# A two-helix minibinder against an Actinomadura WXG100 protein

The starting design is a 68-residue minibinder that lays two helices along a mostly helical target, a WXG100 family type VII secretion protein from Actinomadura. All structures and outcomes here are computed predictions, not measurements.

Target: MTGNGFEVSPDHVRSSASELRAVADRLSQAVQSFQGEVTGLGDCWGADDIGMIIGTAHAAVFEGAMECFTTNLDEITGHAETLGVVADNYVQMEDTNKLYVNKINELL

Starting binder: MDVIEMVRKAGRRSRDALDTLMDIIDSFDDGSPFFERYREAIEELREVMDDATFDAIDLIRRFEEEAE

A model of the two together, with the target as the first chain:
Amino acid sequence: MTGNGFEVSPDHVRSSASELRAVADRLSQAVQSFQGEVTGLGDCWGADDIGMIIGTAHAAVFEGAMECFTTNLDEITGHAETLGVVADNYVQMEDTNKLYVNKINELL
Amino acid sequence: MDVIEMVRKAGRRSRDALDTLMDIIDSFDDGSPFFERYREAIEELREVMDDATFDAIDLIRRFEEEAE
């Protein structure tokens, strides 16, 4: 982490964390919708031996793909949660420091 | 590697997974509506995923700039 957090606006930091969480939620909804759409298409690979082989291979690749999507979502969600915790800590510290500095500036 | 590169890498891996699913679809496409619908679902997710990756990176970058 670079930079000095003492001049960061508490409302902007909290808003940024909320926006990132909203991005994660949007992606989660899209991944769930995709899974539901593909599952809703049913087993259209065929009921014969060739169709069962293709369907089995597809199921394995689909599971691996869903794992990739879930990992991507978890990374974004994890960063959103981390930013939220950092923002809460900075807000507590920054509000105290800002009030003290502003009080001094008002007396000058 | 920093957080932005981690998010970008995860997005690329997810896109590669979508490409693999598309390769299966293209290999076995028999002209039925099943393959059209699946292909459309893949493209819809790809668009959302690309937008989400870009937005997440942009937000993280703006947070880092605001922390200075």
């Amino acid at each position: 982490m670079t930079g000095n957090g003492f001049e960061v606006s508490p409302d902007h930091v909290r808003s940024s964390a909320s926006e990132l969480r909203a991005v994660a939620d949007r992606l989660s909804q899209a991944v769930q919708s995709f899974q539901g759409e593909v599952t809703g298409l049913g087993d259209c690979w065929g009921a014969d031996d060739i169709g069962m082989i293709i369907g089995t291979a597809h199921a394995a690749v689909f599971e691996g793909a869903m794992e990739c999507f879930t990992t991507n979502l978890d990374e974004i969600t994890g960063h959103a949660e981390t930013l939220g915790v950092v923002a809460d800590n900075y807000v507590q510290m920054e509000d105290t420091n800002k009030l003290y500095v502003n009080k001094i500036n008002e007396l000058l | 590697m920093d957080v932005i590169e981690m998010v970008r890498k995860a997005g690329r891996r997810s896109r590669d997974a979508l490409d693999t699913l598309m390769d299966i679809i293209d290999s076995f496409d028999d002209g039925s509506p099943f393959f059209e619908r699946y292909r459309e679902a893949i493209e819809e997710l790809r668009e959302v995923m690309d937008d989400a990756t870009f937005d997440a990176i942009d937000l993280i970058r703006r947070f880092e700039e605001e922390a200075e």

The binder's first helix runs from target His79 past Phe69 to Ile54. Its second returns from target Trp45 past Phe34 and Leu27 to Val13. Contacts are mostly hydrophobic, with salt bridges to target Arg26 and Glu19. Each round modifies the baseline, meaning the best design so far.

## Along both helices

Round 1 tries Ala41→Leu, where the alanine touches target Phe34 and Glu37. Once it is made, the predicted interaction is preserved. Leucine also reaches target Val38, to no evident benefit, so alanine stays.

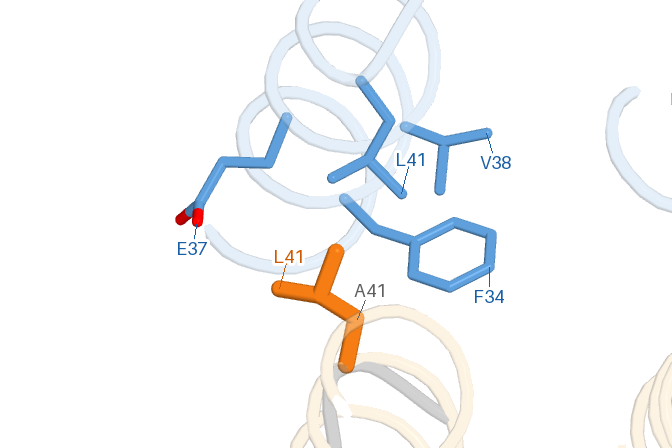
Ala41→Leu beside target Phe34, Glu37, Val38 and Leu41, with the old side chain gray, the new one orange and target residues blue. Each close-up shows one of several predicted models, with close polar atoms joined by dashes; the text goes by what most predictions agree on, which may be fewer bonds.

Round 2 combines Gly11→Asn/Ser14→Phe/Ala52→Ile/Ala56→Asp. Gly11 grazes target Asn72, Ser14 meets target Phe69 and hydrogen-bonds to the Cys68 backbone, and the alanines touch target Leu27 and Ile76, respectively. Adding these should make predicted binding weaker. Phe14 and Ile52 gain contacts, but the hydrogen bond goes and Asp56 sits near target Glu19, where repulsion may contribute.

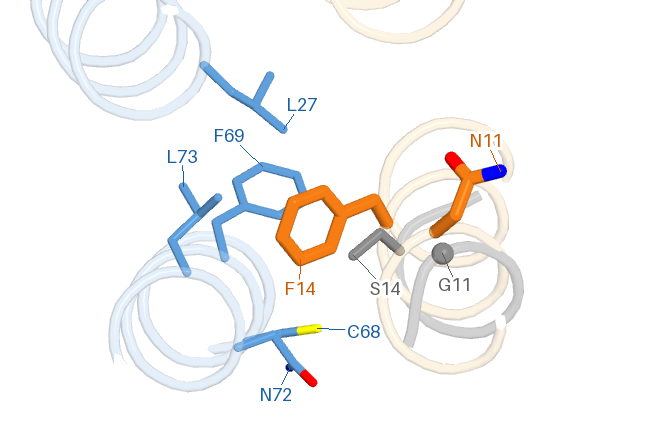
Ser14→Phe and Gly11→Asn with target Cys68, Phe69, Asn72 and Leu73.

Round 3 is Gly11→Phe/Glu44→Arg/Ile60→Arg/Ala67→Leu. Glu44 lies near the like-charged target Glu37, while Gly11, Ile60 and Ala67 only brush target Asn72, Leu20 and Val8. For this binder, predicted association is strongly disfavored. Arg44 forms a salt bridge with target Glu37, Phe11 reaches target Leu27 and Ile76, and Arg60 meets target Asn105 and Leu108. These attractive-looking contacts do not explain the drop.

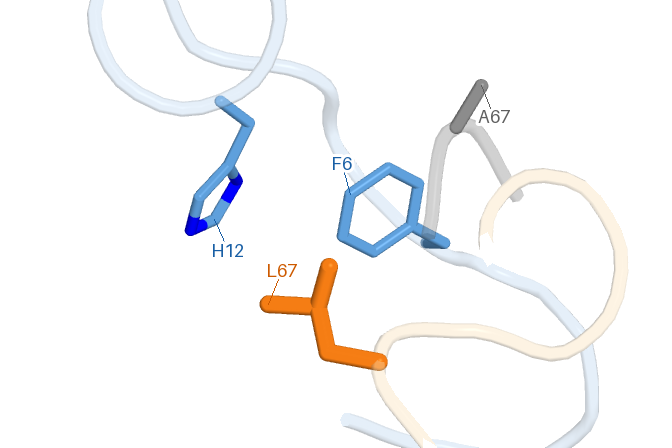
Ala67→Leu with target Phe6 and His12, the old binder overlaid on the new pose.

Round 4 makes Leu21→Gln/Ile25→Arg/Ala41→Arg/Asp55→Trp. Leu21 nestles among target Phe34, Val61, Phe62 and Ala65. Ile25 skims target Trp45, Ala41 touches target Phe34 and Glu37, and Asp55 pairs with target Arg26. Against the baseline, the set confers greatly diminished predicted binding. The binder cannot be placed reliably; burying polar glutamine and removing a salt bridge are both plausible causes.

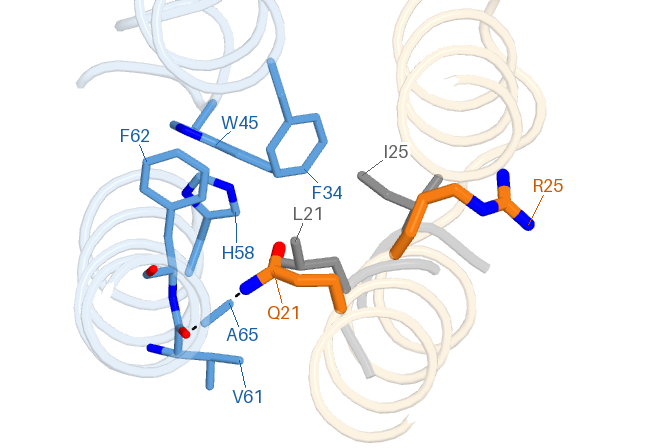
Leu21→Gln and Ile25→Arg with target Phe34, Trp45, Val61 and Phe62.

## Around the target's Trp45 loop

Round 5 changes the binder by Phe34→Leu, at a ring resting on target Leu41, Cys44 and Trp45. No net effect on binding is predicted. Leucine retains only the target Cys44 contact, suggesting the ring is dispensable. The baseline stands.

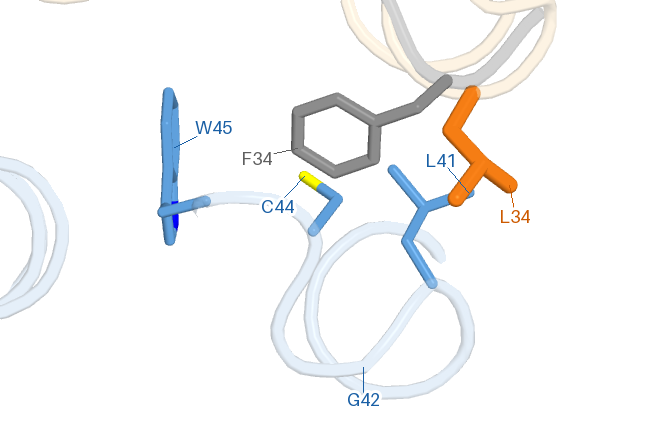
Binder Phe34→Leu with target Leu41, Cys44 and Trp45.

Round 6 shortens Ile24, which touches target Trp45 and Val61. Once Ile24→Val is made, the modelled interaction holds level. Valine trades target Trp45 for His58, apparently an even exchange, and is not adopted.

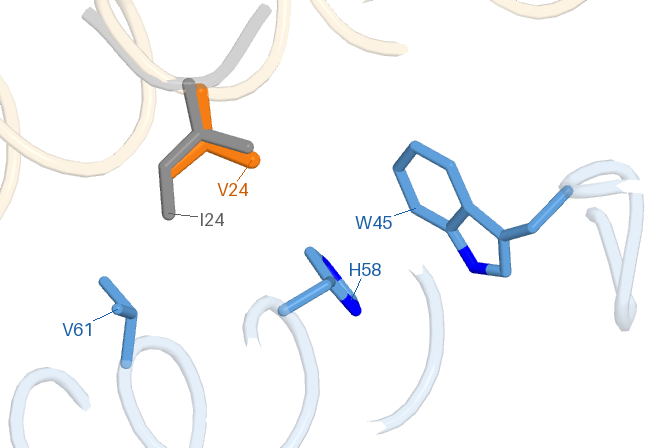
Ile24→Val with target Trp45, His58 and Val61.

## The middle of the interface and the binder's C-terminal end

Round 7 tries Ser14→Ile/Ala17→Leu/Ile42→Tyr/Arg62→Leu. Ser14 and Ala17 face target Cys68 and Phe69, Ile42 touches target Phe34, and Arg62 pairs with target Glu19. Adding these is expected to make binding far weaker. No trustworthy pose emerges. Larger side chains may hold the helices apart, though the lost salt bridge could also matter.

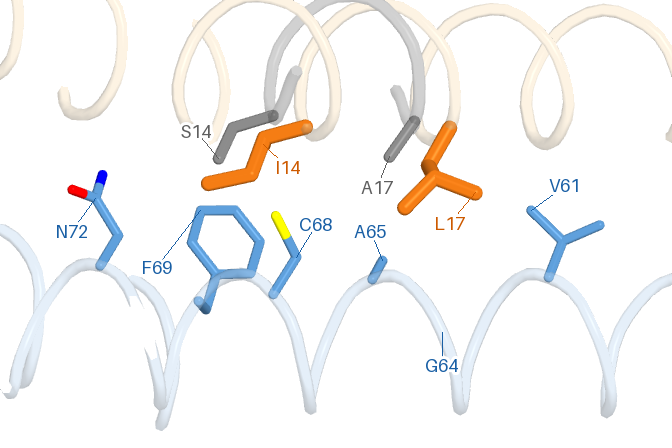
Ala17→Leu and Ser14→Ile with target Ala65, Cys68, Phe69 and Asn72.

Round 8 is Phe63→Ala, removing a ring that lies against target Val13 and Leu83. For this binder, predicted association is favored over the baseline. Alanine still touches target Leu83, so perhaps the ring was too bulky for this end to settle. This becomes the baseline, with binder Ser14 now hydrogen-bonding to target Asn72 instead of Cys68.

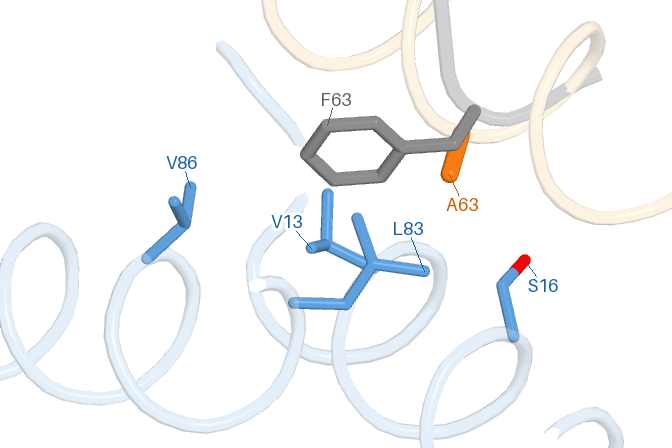
Phe63→Ala with target Val13, Ser16, Leu83 and Val86.

Round 9 tries Val48→Phe, where valine meets target Leu27 and Ala30. Judged against the new baseline, it confers diminished predicted binding. The ring contacts target Arg26 in place of Leu27, and Ser14 loses its hydrogen bond. The site probably suits a compact side chain.

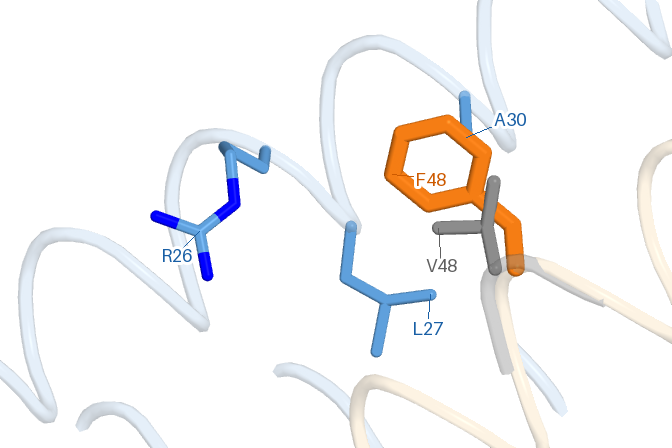
Val48→Phe with target Arg26, Leu27 and Ala30.

Round 10 repeats Ala41→Leu, again beside target Phe34 and Glu37. The computed result is no net change in binding. Leucine adds target Val38, and binder Arg37 pairs with target Glu37, but neither earns it a place.

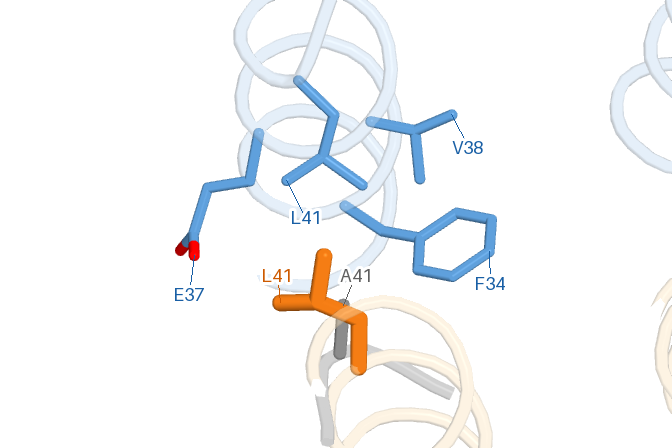
Ala41→Leu with target Phe34, Glu37, Val38 and Leu41.

## The ends of the helices and the target's Phe62 patch

Round 11 combines Val3→Ala/Phe34→Glu/Phe35→Leu/Glu66→Ala. Val3 touches target His79, the phenylalanines cover the target's Trp45 loop, and Glu66 leans on target His12. Once these are made, the predicted interaction is strengthened. Ala3 keeps its partner, Glu34 touches target Leu41, Leu35 meets target Cys44 and Trp45, and Ala66 makes a backbone-to-backbone hydrogen bond with target Ser9. Less bulk at the ends may allow closer seating, but no single substitution can be credited. All four enter the baseline.

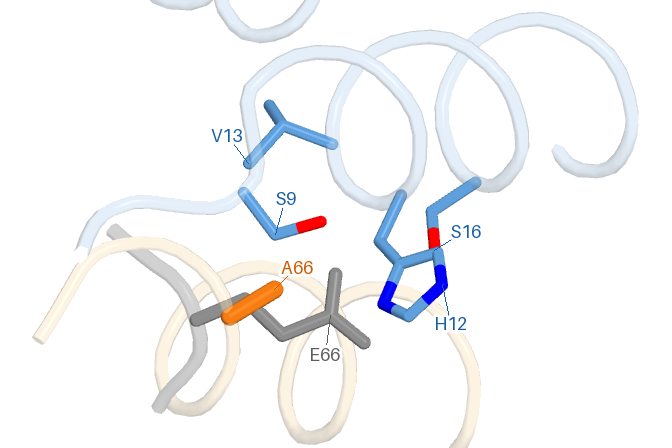
Glu66→Ala with target Ser9, His12, Val13 and Ser16.

Round 12 is Ser14→Ala/Leu21→Tyr/Met49→Leu/Ala66→Asn. Ser14 bonds to target Asn72, Leu21 fills the patch by target Phe62, Met49 touches target Leu27 and Phe69, and Ala66 bonds to target Ser9. Adding these should make modelled binding much weaker. Both hydrogen bonds disappear. Tyr21 makes a new one to target His58, but binder Ile24 loses target His58 and Trp45, possibly through crowding.

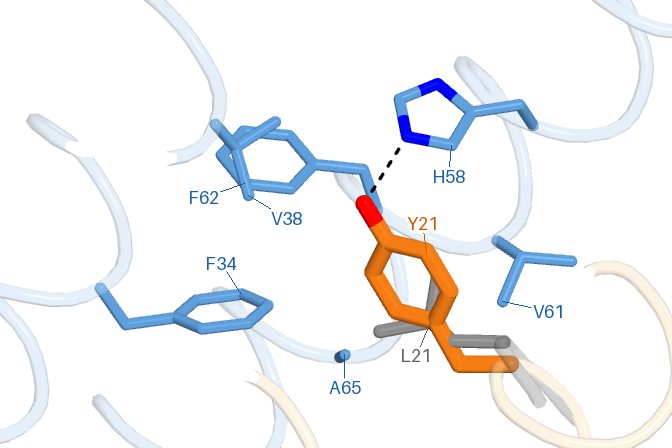
Leu21→Tyr with target Phe34, His58, Val61 and Phe62.

## Where the binder turns

Round 13 tries Phe28→His, at a ring touching target Trp45 and Ile54. For this binder, predicted association is on par with the baseline. Histidine keeps both partners and hydrogen-bonds to the target Trp45 backbone, so either ring seems adequate. Phenylalanine stays.

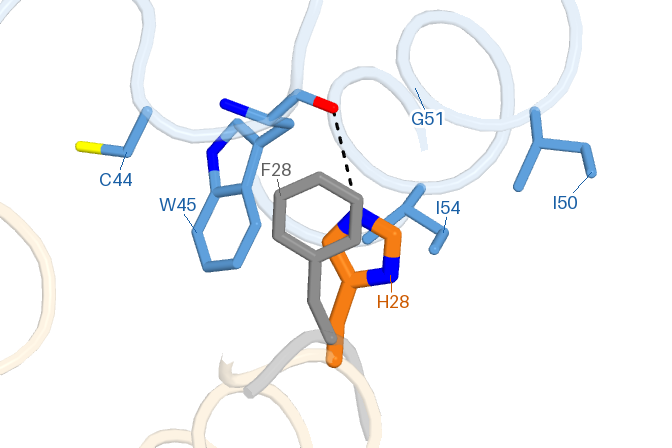
Phe28→His with target Trp45, Ile50 and Ile54.

Round 14 makes Ser27→Ala, at a position with no lasting target contact. Against the baseline, it confers no change in predicted binding. Alanine also stays clear of the target, which likely explains the tie, and serine is retained.

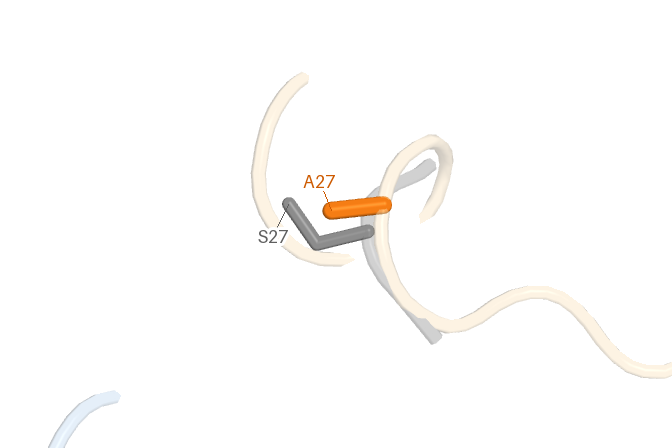
Ser27→Ala, with no target residue near enough to show.

Round 15 returns to Ala41→Leu, the alanine now touching only target Phe34. Again, no net effect on binding is predicted. Leucine adds target Glu37 and Val38 while binder Glu34 loses target Leu41, and the baseline is unchanged.

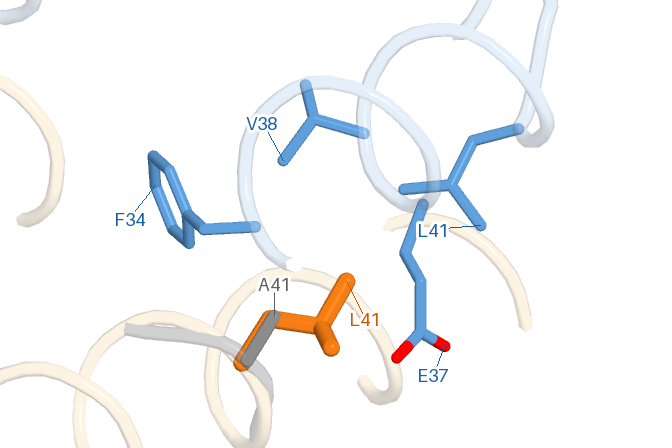
Ala41→Leu among target Phe34, Glu37, Val38 and Leu41.

## Facing target Phe34, His58 and Phe69

Round 16 is Tyr38→Phe. The tyrosine sits among target Phe34, Val38, Leu41 and Trp45 and hydrogen-bonds to His58. Once its hydroxyl is removed, the predicted interaction is undermined. Phenylalanine keeps most of the packing but loses the bond and the target Phe34 contact, suggesting the hydroxyl anchors the ring.

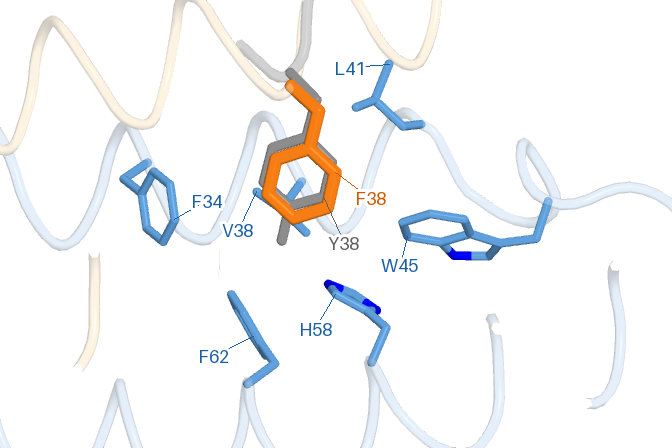
Tyr38→Phe with target Phe34, Val38, Trp45 and His58.

Round 17 combines Gly11→Glu/Ser14→Gly/Leu35→Tyr/Leu45→Ala. Positions 11 and 14 face target Asn72, Leu35 touches target Cys44 and Trp45, and Leu45 spans target Ala30, Val31, Phe34 and Phe69. Adding these is predicted to weaken binding sharply. Ala45 reaches only target Phe34, Tyr35 loses target Cys44, and Gly14 forfeits the hydrogen bond. A hollowed core and a glycine-loosened helix could both contribute.

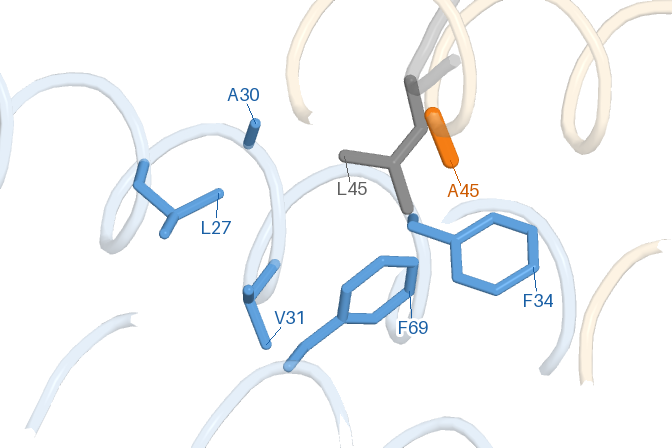
Leu45→Ala with target Ala30, Val31, Phe34 and Phe69.

Round 18 makes Leu18→Phe/Leu21→Ser/Leu45→Met/Ala56→Gly. Leu18 touches target Phe69, Leu21 and Leu45 flank target Phe34, and Ala56 meets target Ile76. For this binder, computed association is heavily disfavored. Its placement is too uncertain to read contacts from, though disturbing several core leucines together is a likely cause.

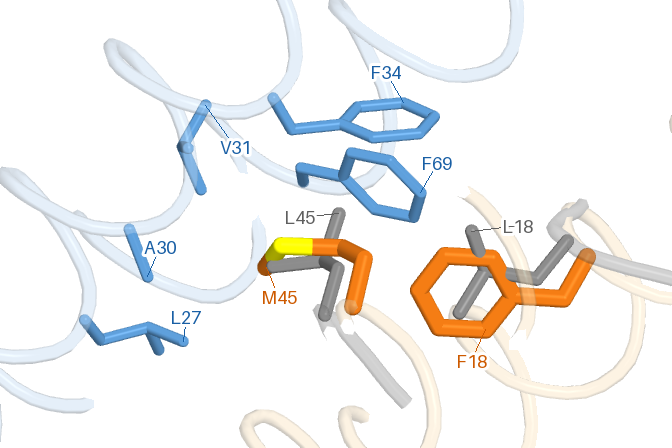
Leu45→Met and Leu18→Phe with target Val31, Phe34 and Phe69.

Round 19 tries Leu21→Ala alone, within the patch of target Phe34, Val61, Phe62 and Ala65. Against the baseline, it confers diminished predicted binding. Alanine merely grazes target Val61, and Ser14 loses its hydrogen bond. Leucine appears to have the right size and hydrophobicity, consistent with the losses in sets containing glutamine, tyrosine or serine here.

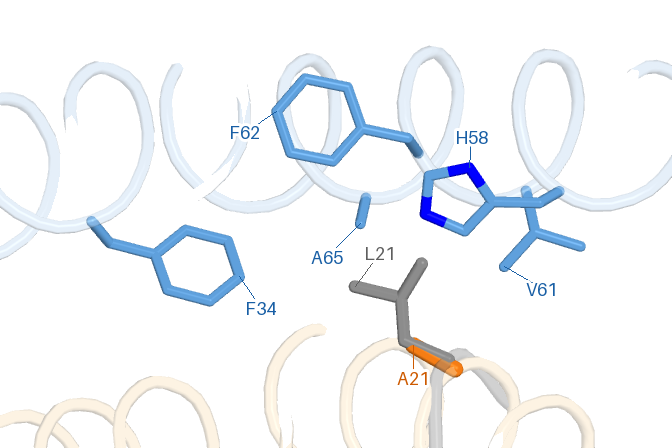
Leu21→Ala with target Phe34, Val61, Phe62 and Ala65.

## What this target wants

The best design comes from round 11 and carries Val3→Ala/Phe34→Glu/Phe35→Leu/Phe63→Ala/Glu66→Ala. It has a confidently modelled interface and is predicted to bind better than the start.

Final binder: MDAIEMVRKAGRRSRDALDTLMDIIDSFDDGSPELERYREAIEELREVMDDATFDAIDLIRRAEEAAE

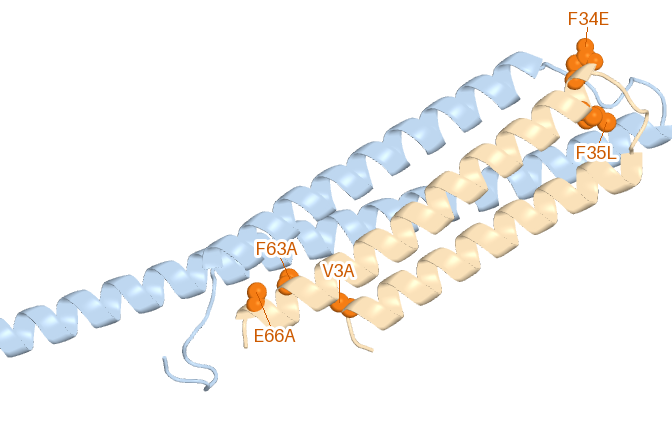
The final complex, with the target pale blue, the binder pale orange and side chains that differ from the start as orange spheres.

The predictions favor a well-fitted hydrophobic middle. Single substitutions support leucine at binder position 21 against the target's Phe62 patch, tyrosine at 38 bonding to target His58, compact valine at 48, and alanine over phenylalanine at 63. Leu45, small residues at 14 and 17, and the salt bridges from Asp55 and Arg62 also look worth keeping, though they were only altered in combinations.

Binder positions 24, 27, 28, 34 and 41 tolerate the individual swaps tried. The predictions argue against emptying the core, dropping the Tyr38 hydroxyl, or adding bulk just to gain contacts.